# Designing an antibody Fv against D-aminoacyl-tRNA deacylase

A proline in a surface loop, surrounded by the starting antibody's aromatic rings, is the landmark of this site on bacterial D-aminoacyl-tRNA deacylase. Every structure and binding outcome here is computed, not measured.

Target: MIALIQRAAGARVEVAGRVVGEIAQGLLVLVCAEPADTPAQAAKLVDKLLKLRIFSDEAGRMNRSVQDVGGGLLIVSQFTLAADTASGNRPSFTGAAPAELGRALYEELLRLARERHPVVAAGEFGAHMQVHLVNDGPVTIPMRVA

Starting Fv: VH: QVQLKESGPGLVAPSQSLSITCTVSGFSLTDYIVNWVRQPPGKGLEWLGMIRQRGGTSYNSALKSRLSISKDNSKSQVFLKMNSLHTDDTARYYCARTRFMAMDYWGQGTTLTVSS VL: DIQMTQSPASLSASVGETVTITCRASGNILKNLAWYQQKQGKSPQLLVYYANYLADGVPSRFSGSGSGTQYSLKINSLQPEDFGSYYCQHSSFSSSTFGGGTKLEIK

Predicted structure:
Amino acid sequence: MIALIQRAAGARVEVAGRVVGEIAQGLLVLVCAEPADTPAQAAKLVDKLLKLRIFSDEAGRMNRSVQDVGGGLLIVSQFTLAADTASGNRPSFTGAAPAELGRALYEELLRLARERHPVVAAGEFGAHMQVHLVNDGPVTIPMRVA
Amino acid sequence: QVQLKESGPGLVAPSQSLSITCTVSGFSLTDYIVNWVRQPPGKGLEWLGMIRQRGGTSYNSALKSRLSISKDNSKSQVFLKMNSLHTDDTARYYCARTRFMAMDYWGQGTTLTVSS
Amino acid sequence: DIQMTQSPASLSASVGETVTITCRASGNILKNLAWYQQKQGKSPQLLVYYANYLADGVPSRFSGSGSGTQYSLKINSLQPEDFGSYYCQHSSFSSSTFGGGTKLEIK
């Protein structure tokens, strides 16, 4: 499962002019399921997201998690994270799970996150989304769990 | 132990300016949003504005032209300034910390009376 | 831009009764709603955040619910310490709005 995590001062997702998910401080999490993924990868990703220490402490060091600062998670499906750009100028996306598996694991990821964290917002799987973000830093962390 | 404490002038004349200080302890202003909220006597709560971790601000649109919020992270202090006071600005003024998009800790409040 | 309509404005009840206070938003607030208790002469205290999560130390007789535009606070088996004022609150990245409040008085 591939993720791109961005530290947010605020983020929201709009679909056809409607806000479908919004957070203030927290993490924008772009995510893509891979073909071999199971719910175990979703559970591992949730644990890593909640423990990731990328918020500043009083000394300015990244020693605080999203749980420590009481931030939100905005989790957005993004199959293009599986882009293969190693050859040619047109990316390949064959590393992404098929849409049915991708949707099932995305929904499972949301369910698992909501069991452990109160503020969990979502995009809309498969929709054309406008993602609004204030990246605070910037801080952007690629992550993959297998 | 998270604490917030407001201090202000108590009594101010109309058309003058208000300055209130919120002193915080038990957390860093670089980690949390701090809000200002007021409550006129016998009335409800009214949000005034907030200052975010990096110093960005947002204000109640009805009061925006008269409000300024700033902070000094090294002194653990947040400042509210309000210009052109009216008697309707008589209220108890609170500062409050945001966690999970809610105000989890509040100061005790300080009363402002605007009177001639 | 979101407006919050809280009802009722006042409520009388006896110890041991169950009461419900409601909050209606002018648009979908996606569960970004909190509930506060304020006793006379005291600061507000957080009861519920993100529609249905109890703040630390809040008794389980309090519960929050709702989605979209309509939200409720339920207090089961009222205790003497539960009488006071209650406020809902919506927050976004750039704004916050309180409901008008509900005074809960002993009958």

HC and LC mark the binder's heavy and light chains; residues without a prefix are the target's. Numbering runs sequentially along each chain.

## Round 1

HC Y32 hydrogen-bonds to the D68 backbone and touches V69; HC R99 bonds to the Q67 backbone and touches G70. Could you assess whether HC Y32W with HC R99S makes a better or worse binder?

Result: A worse predicted binder. The tryptophan rests against D68 and V69, while the serine only grazes G70. Losing both backbone hydrogen bonds probably explains the drop. The starting design remains the current lead.

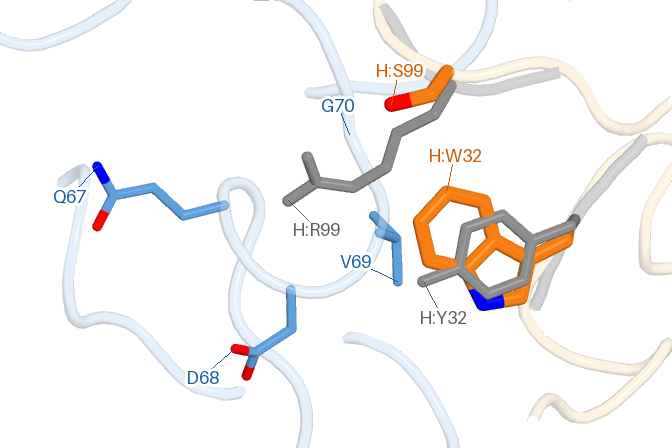
HC Y32W and HC R99S near Q67, D68, V69 and G70, with old side chains gray, new ones orange and target residues blue. The close-ups each come from a single predicted structure, whose polar contacts are dashed; the text goes by what most predictions agree on, which may be fewer bonds.

## Round 2

HC R54 forms a salt bridge with D136, close to the like charge of R7, and HC R99 holds the Q67 backbone. Do HC R54K and HC R99K push affinity up or down?

Result: Far down, in the prediction, with no reliable binding pose. Lysine keeps the charge but may lack the reach or hydrogen-bonding geometry that suits one or both sites.

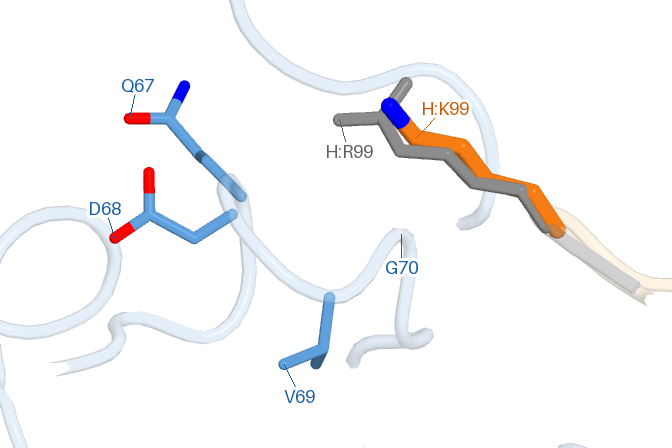
HC R99K near Q67, D68, V69 and G70.

## Round 3

HC D31 pairs with the charge of R64, touches V69 and bonds through its backbone to Q25. Before HC D31S goes on the order sheet, does it hurt binding?

Result: No, it helps predicted binding and enters the current lead. The serine gives up the salt bridge and hydrogen-bonds to the S56 backbone. A neutral residue may sit more comfortably near the acidic D57.

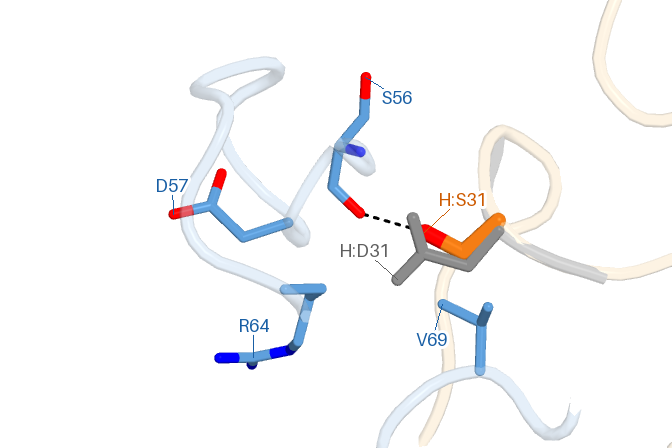
HC D31S near S56, D57, R64 and V69.

## Round 4

HC R54 pairs with D136, and the framework residue LC Y49 leans on the proline, P118. Do HC R54K and LC Y49N make a better or worse binder?

Result: A far worse predicted binder, which cannot be placed with confidence. HC R54K falls under suspicion again, although removing a ring from P118 could also be responsible.

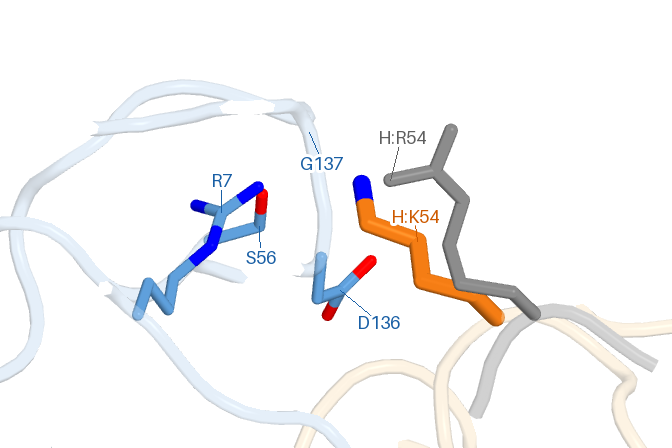
HC R54K near R7, S56, D136 and G137.

## Round 5

HC S31 bonds to the S56 backbone, while LC S92 just brushes E22. In your opinion, do HC S31G and LC S92I move affinity up or down?

Result: Predicted affinity goes down. The glycine backbone bonds to Q25, and the isoleucine lies against E22. The cost may come from the lost S56 bond or from putting a greasy group beside a charge.

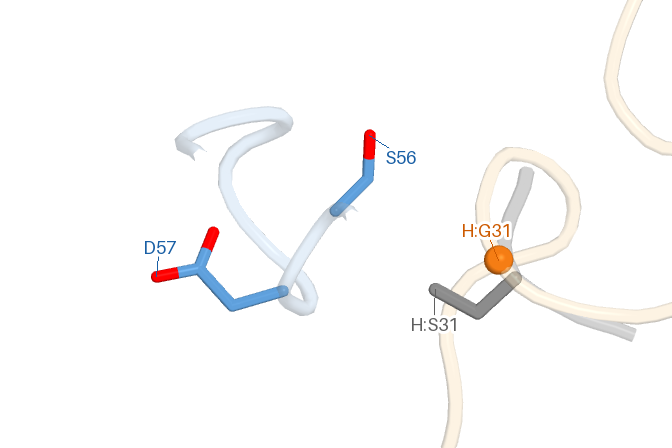
HC S31G near S56 and D57.

## Round 6

HC Q53 hydrogen-bonds to Q25, and LC Y53 rests on P118. Would HC Q53T with LC Y53H hurt binding?

Result: No, predicted binding improves, and both edits are kept. The histidine still meets P118, while the threonine only skims Q25 and D136. These contacts do not explain the gain.

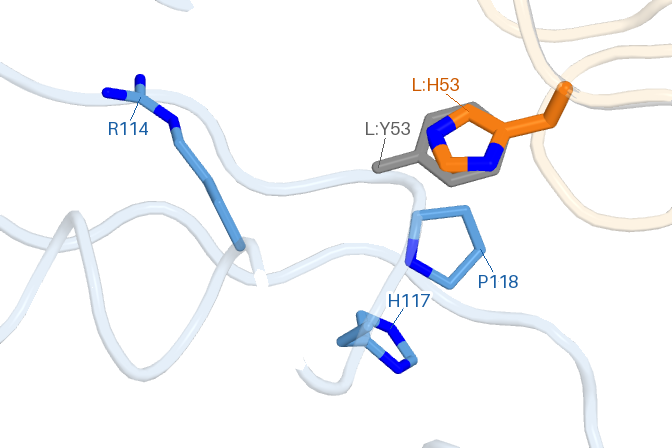
LC Y53H near R114, H117 and P118.

## Round 7

HC M101 sits against I23. Can you judge whether HC M101R gives a better or worse binder?

Result: A worse one, as modelled. The arginine keeps the I23 contact and adds a salt bridge to E22 and a hydrogen bond to its backbone. Pulling a charge out of water beside a hydrophobic residue may cost more than those bonds repay.

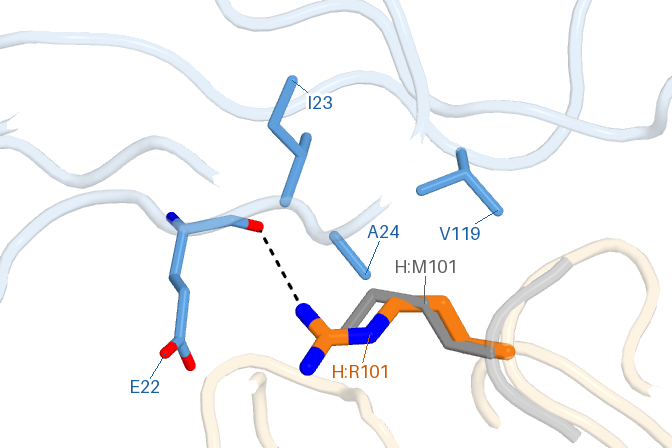
HC M101R near E22, I23, A24 and V119.

## Round 8

In the current lead, HC R99 bonds to the backbones of Q67 and D68 and lies along V69 and G70. Does HC R99G send affinity up or down?

Result: Computed affinity falls. Glycine retains only faint contact with G70. This lone edit shows that the arginine side chain contributes, probably by donating hydrogen bonds to carbonyls at the end of the target's helix.

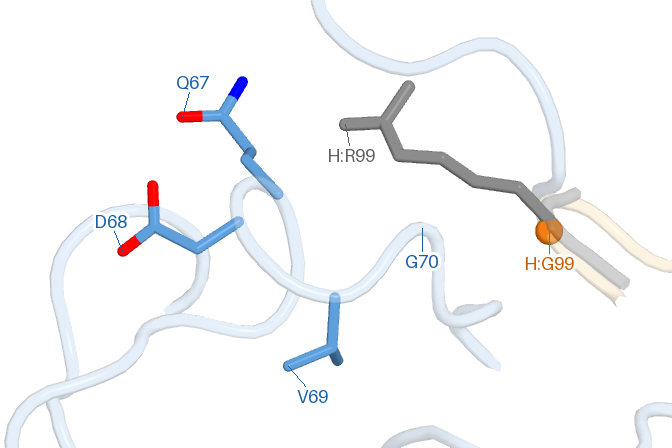
HC R99G near Q67, D68, V69 and G70.

## Round 9

HC R54 bridges to D136, and LC L30 covers V19, V20 and G21. Before ordering HC R54N with LC L30K, should we expect them to hurt binding?

Result: Yes, predicted binding suffers badly. Neither new residue keeps a consistent contact, the pose shifts, HC S28 leaves E58, and LC F93 leaves A9. Lysine on a hydrophobic strand is a plausible cause, though the edits are not separated here.

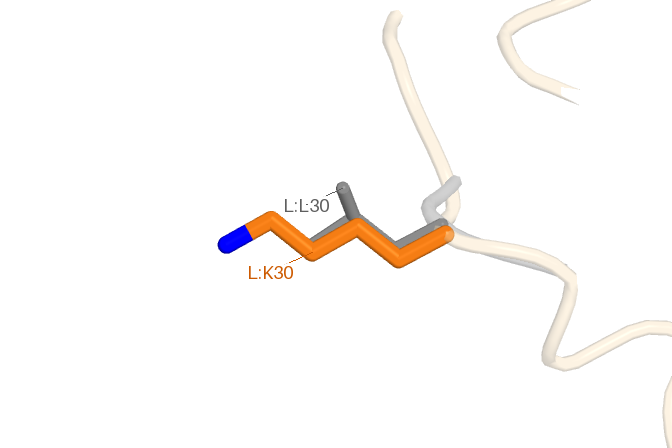
LC L30K, with the earlier binder overlaid on the variant's pose and no target residues drawn.

## Round 10

HC F100 nestles among G70, H117, P118 and V119, bonding backbone to backbone with G70. LC N32 scarcely reaches E22. Is the binder better or worse with HC F100S and LC N32V?

Result: It is predicted to be worse. The serine keeps the backbone bond but none of the ring's packing, the valine finds no lasting partner, and LC Y50 loses P118. Emptying this largely nonpolar patch is the likely cost.

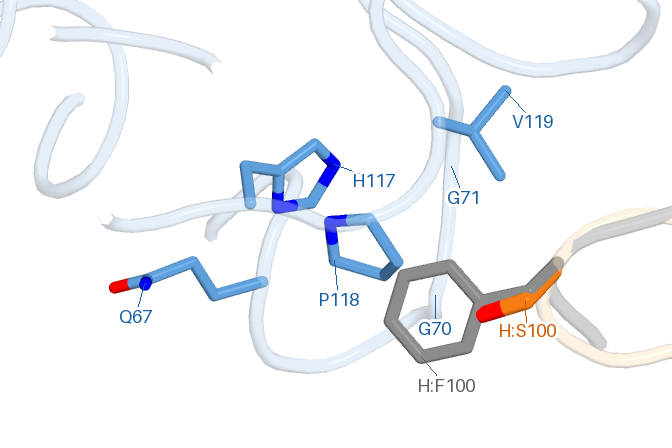
HC F100S near G70, H117, P118 and V119.

## Round 11

HC R99 holds the Q67 and D68 backbones. LC Y50 covers P118 and V119 and bonds to the V120 backbone. Which way do HC R99E and LC Y50D push affinity?

Result: Predicted affinity drops steeply, and no trustworthy pose emerges. Carboxylates cannot donate hydrogen bonds to carbonyls and suit nonpolar surfaces poorly, so either edit could contribute.

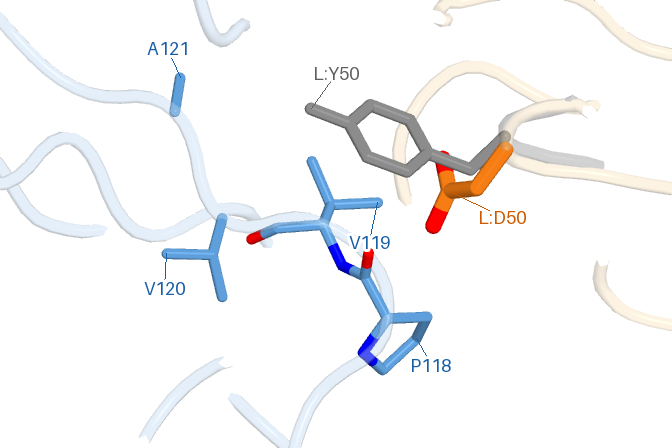
LC Y50D near P118, V119, V120 and A121, with the variant overlaid on the earlier design's pose.

## Round 12

HC S31 now bonds to both Q25 and S56, while LC Y50 spans P118 to V120. Do HC S31N and LC Y50L hurt binding?

Result: Yes, modelled binding suffers greatly, and the pose is uncertain. Leucine lacks tyrosine's ring and hydroxyl. A second steep fall on replacing LC Y50 suggests that they matter, though it does not clear HC S31N.

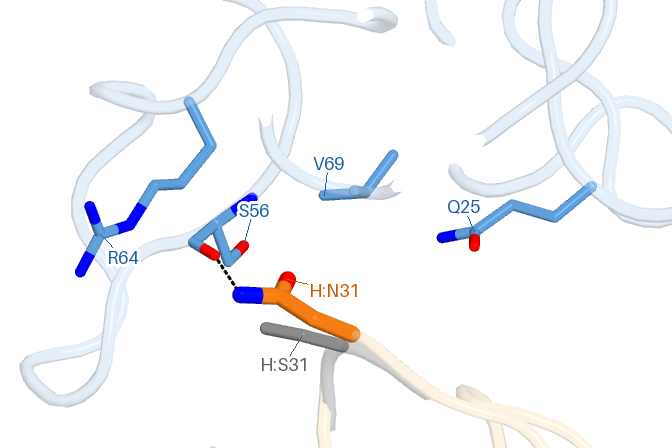
HC S31N near Q25, S56, R64 and V69.

## Round 13

HC S31 engages Q25 and S56, and HC F100 fills the patch between G70 and P118. Would you call the binder better or worse with HC S31W and HC F100Y?

Result: Neither; predicted binding stays comparable, and the current lead stands. The tyrosine reproduces the phenylalanine's contacts. The tryptophan keeps both hydrogen bonds and adds packing against R7, F55, S56 and V69, while HC S28 loses E58. There seems to be room for bulk, without net benefit.

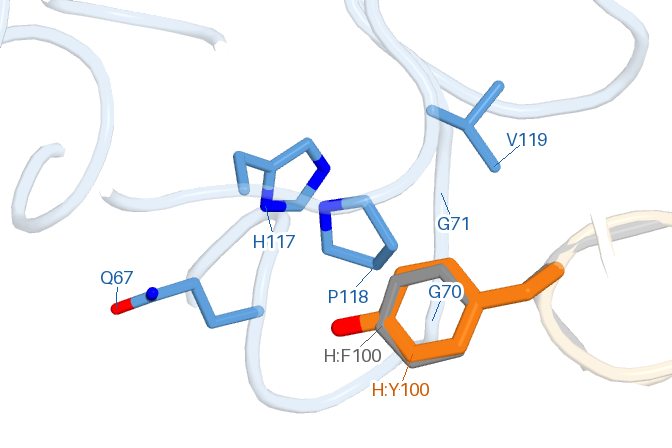
HC F100Y near G70, H117, P118 and V119.

## Round 14

HC Y32 touches V69 and bonds to the D68 backbone; HC R54 pairs with D136 beside R7. Do HC Y32H and HC R54N take affinity up or down?

Result: Predicted affinity goes up, and both edits are kept. The histidine retains V69, and the asparagine meets A9. HC T53 now bonds to D136 and presses on Q25, and the HC F27 backbone bonds to E58, while HC S28 loses E58 and HC R99 its bond to D68.

Relief of repulsion from R7, together with the new bonds, may outweigh the lost salt bridge, though neither edit can take sole credit. HC R54N is tolerated here, which points toward LC L30K as the problem in round 9.

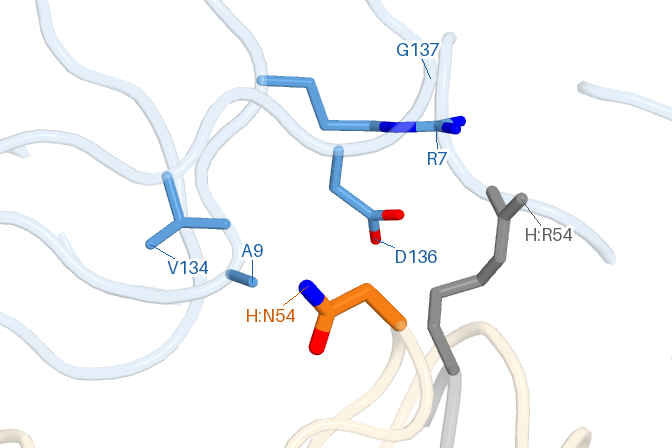
HC R54N near R7, A9, V134, D136 and G137.

## What the target wants

The best design carries HC D31S, HC Y32H, HC Q53T, HC R54N and LC Y53H. It has a confidently modelled interface and is predicted to bind far better than the start.

Final Fv: VH: QVQLKESGPGLVAPSQSLSITCTVSGFSLTSHIVNWVRQPPGKGLEWLGMIRTNGGTSYNSALKSRLSISKDNSKSQVFLKMNSLHTDDTARYYCARTRFMAMDYWGQGTTLTVSS VL: DIQMTQSPASLSASVGETVTITCRASGNILKNLAWYQQKQGKSPQLLVYYANHLADGVPSRFSGSGSGTQYSLKINSLQPEDFGSYYCQHSSFSSSTFGGGTKLEIK

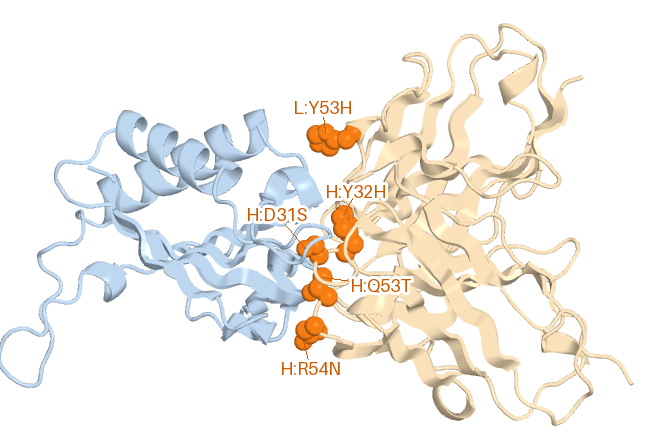
The final complex, with the target pale blue, the binder pale orange and side chains that differ from the start as orange spheres.

The predictions favor aromatic rings around P118 and V119, supplied by HC F100, LC Y49, LC Y50 and LC H53. They also favor hydrophobic side chains on the target's strands, with HC M101 against I23 and, less certainly, LC L30 against V19 to G21. HC R99 provides a long hydrogen-bond donor to the Q67 backbone.

Near S56, Q25 and D136, the preference is for neutral polar residues: HC S31, HC T53 and HC N54. The predictions argue against shortening HC R99, stripping rings from the proline patch, or placing charges on the hydrophobic strands. A salt bridge alone is no reason to choose a residue here: predicted binding improves in two rounds that give one up and worsens in the round that adds one.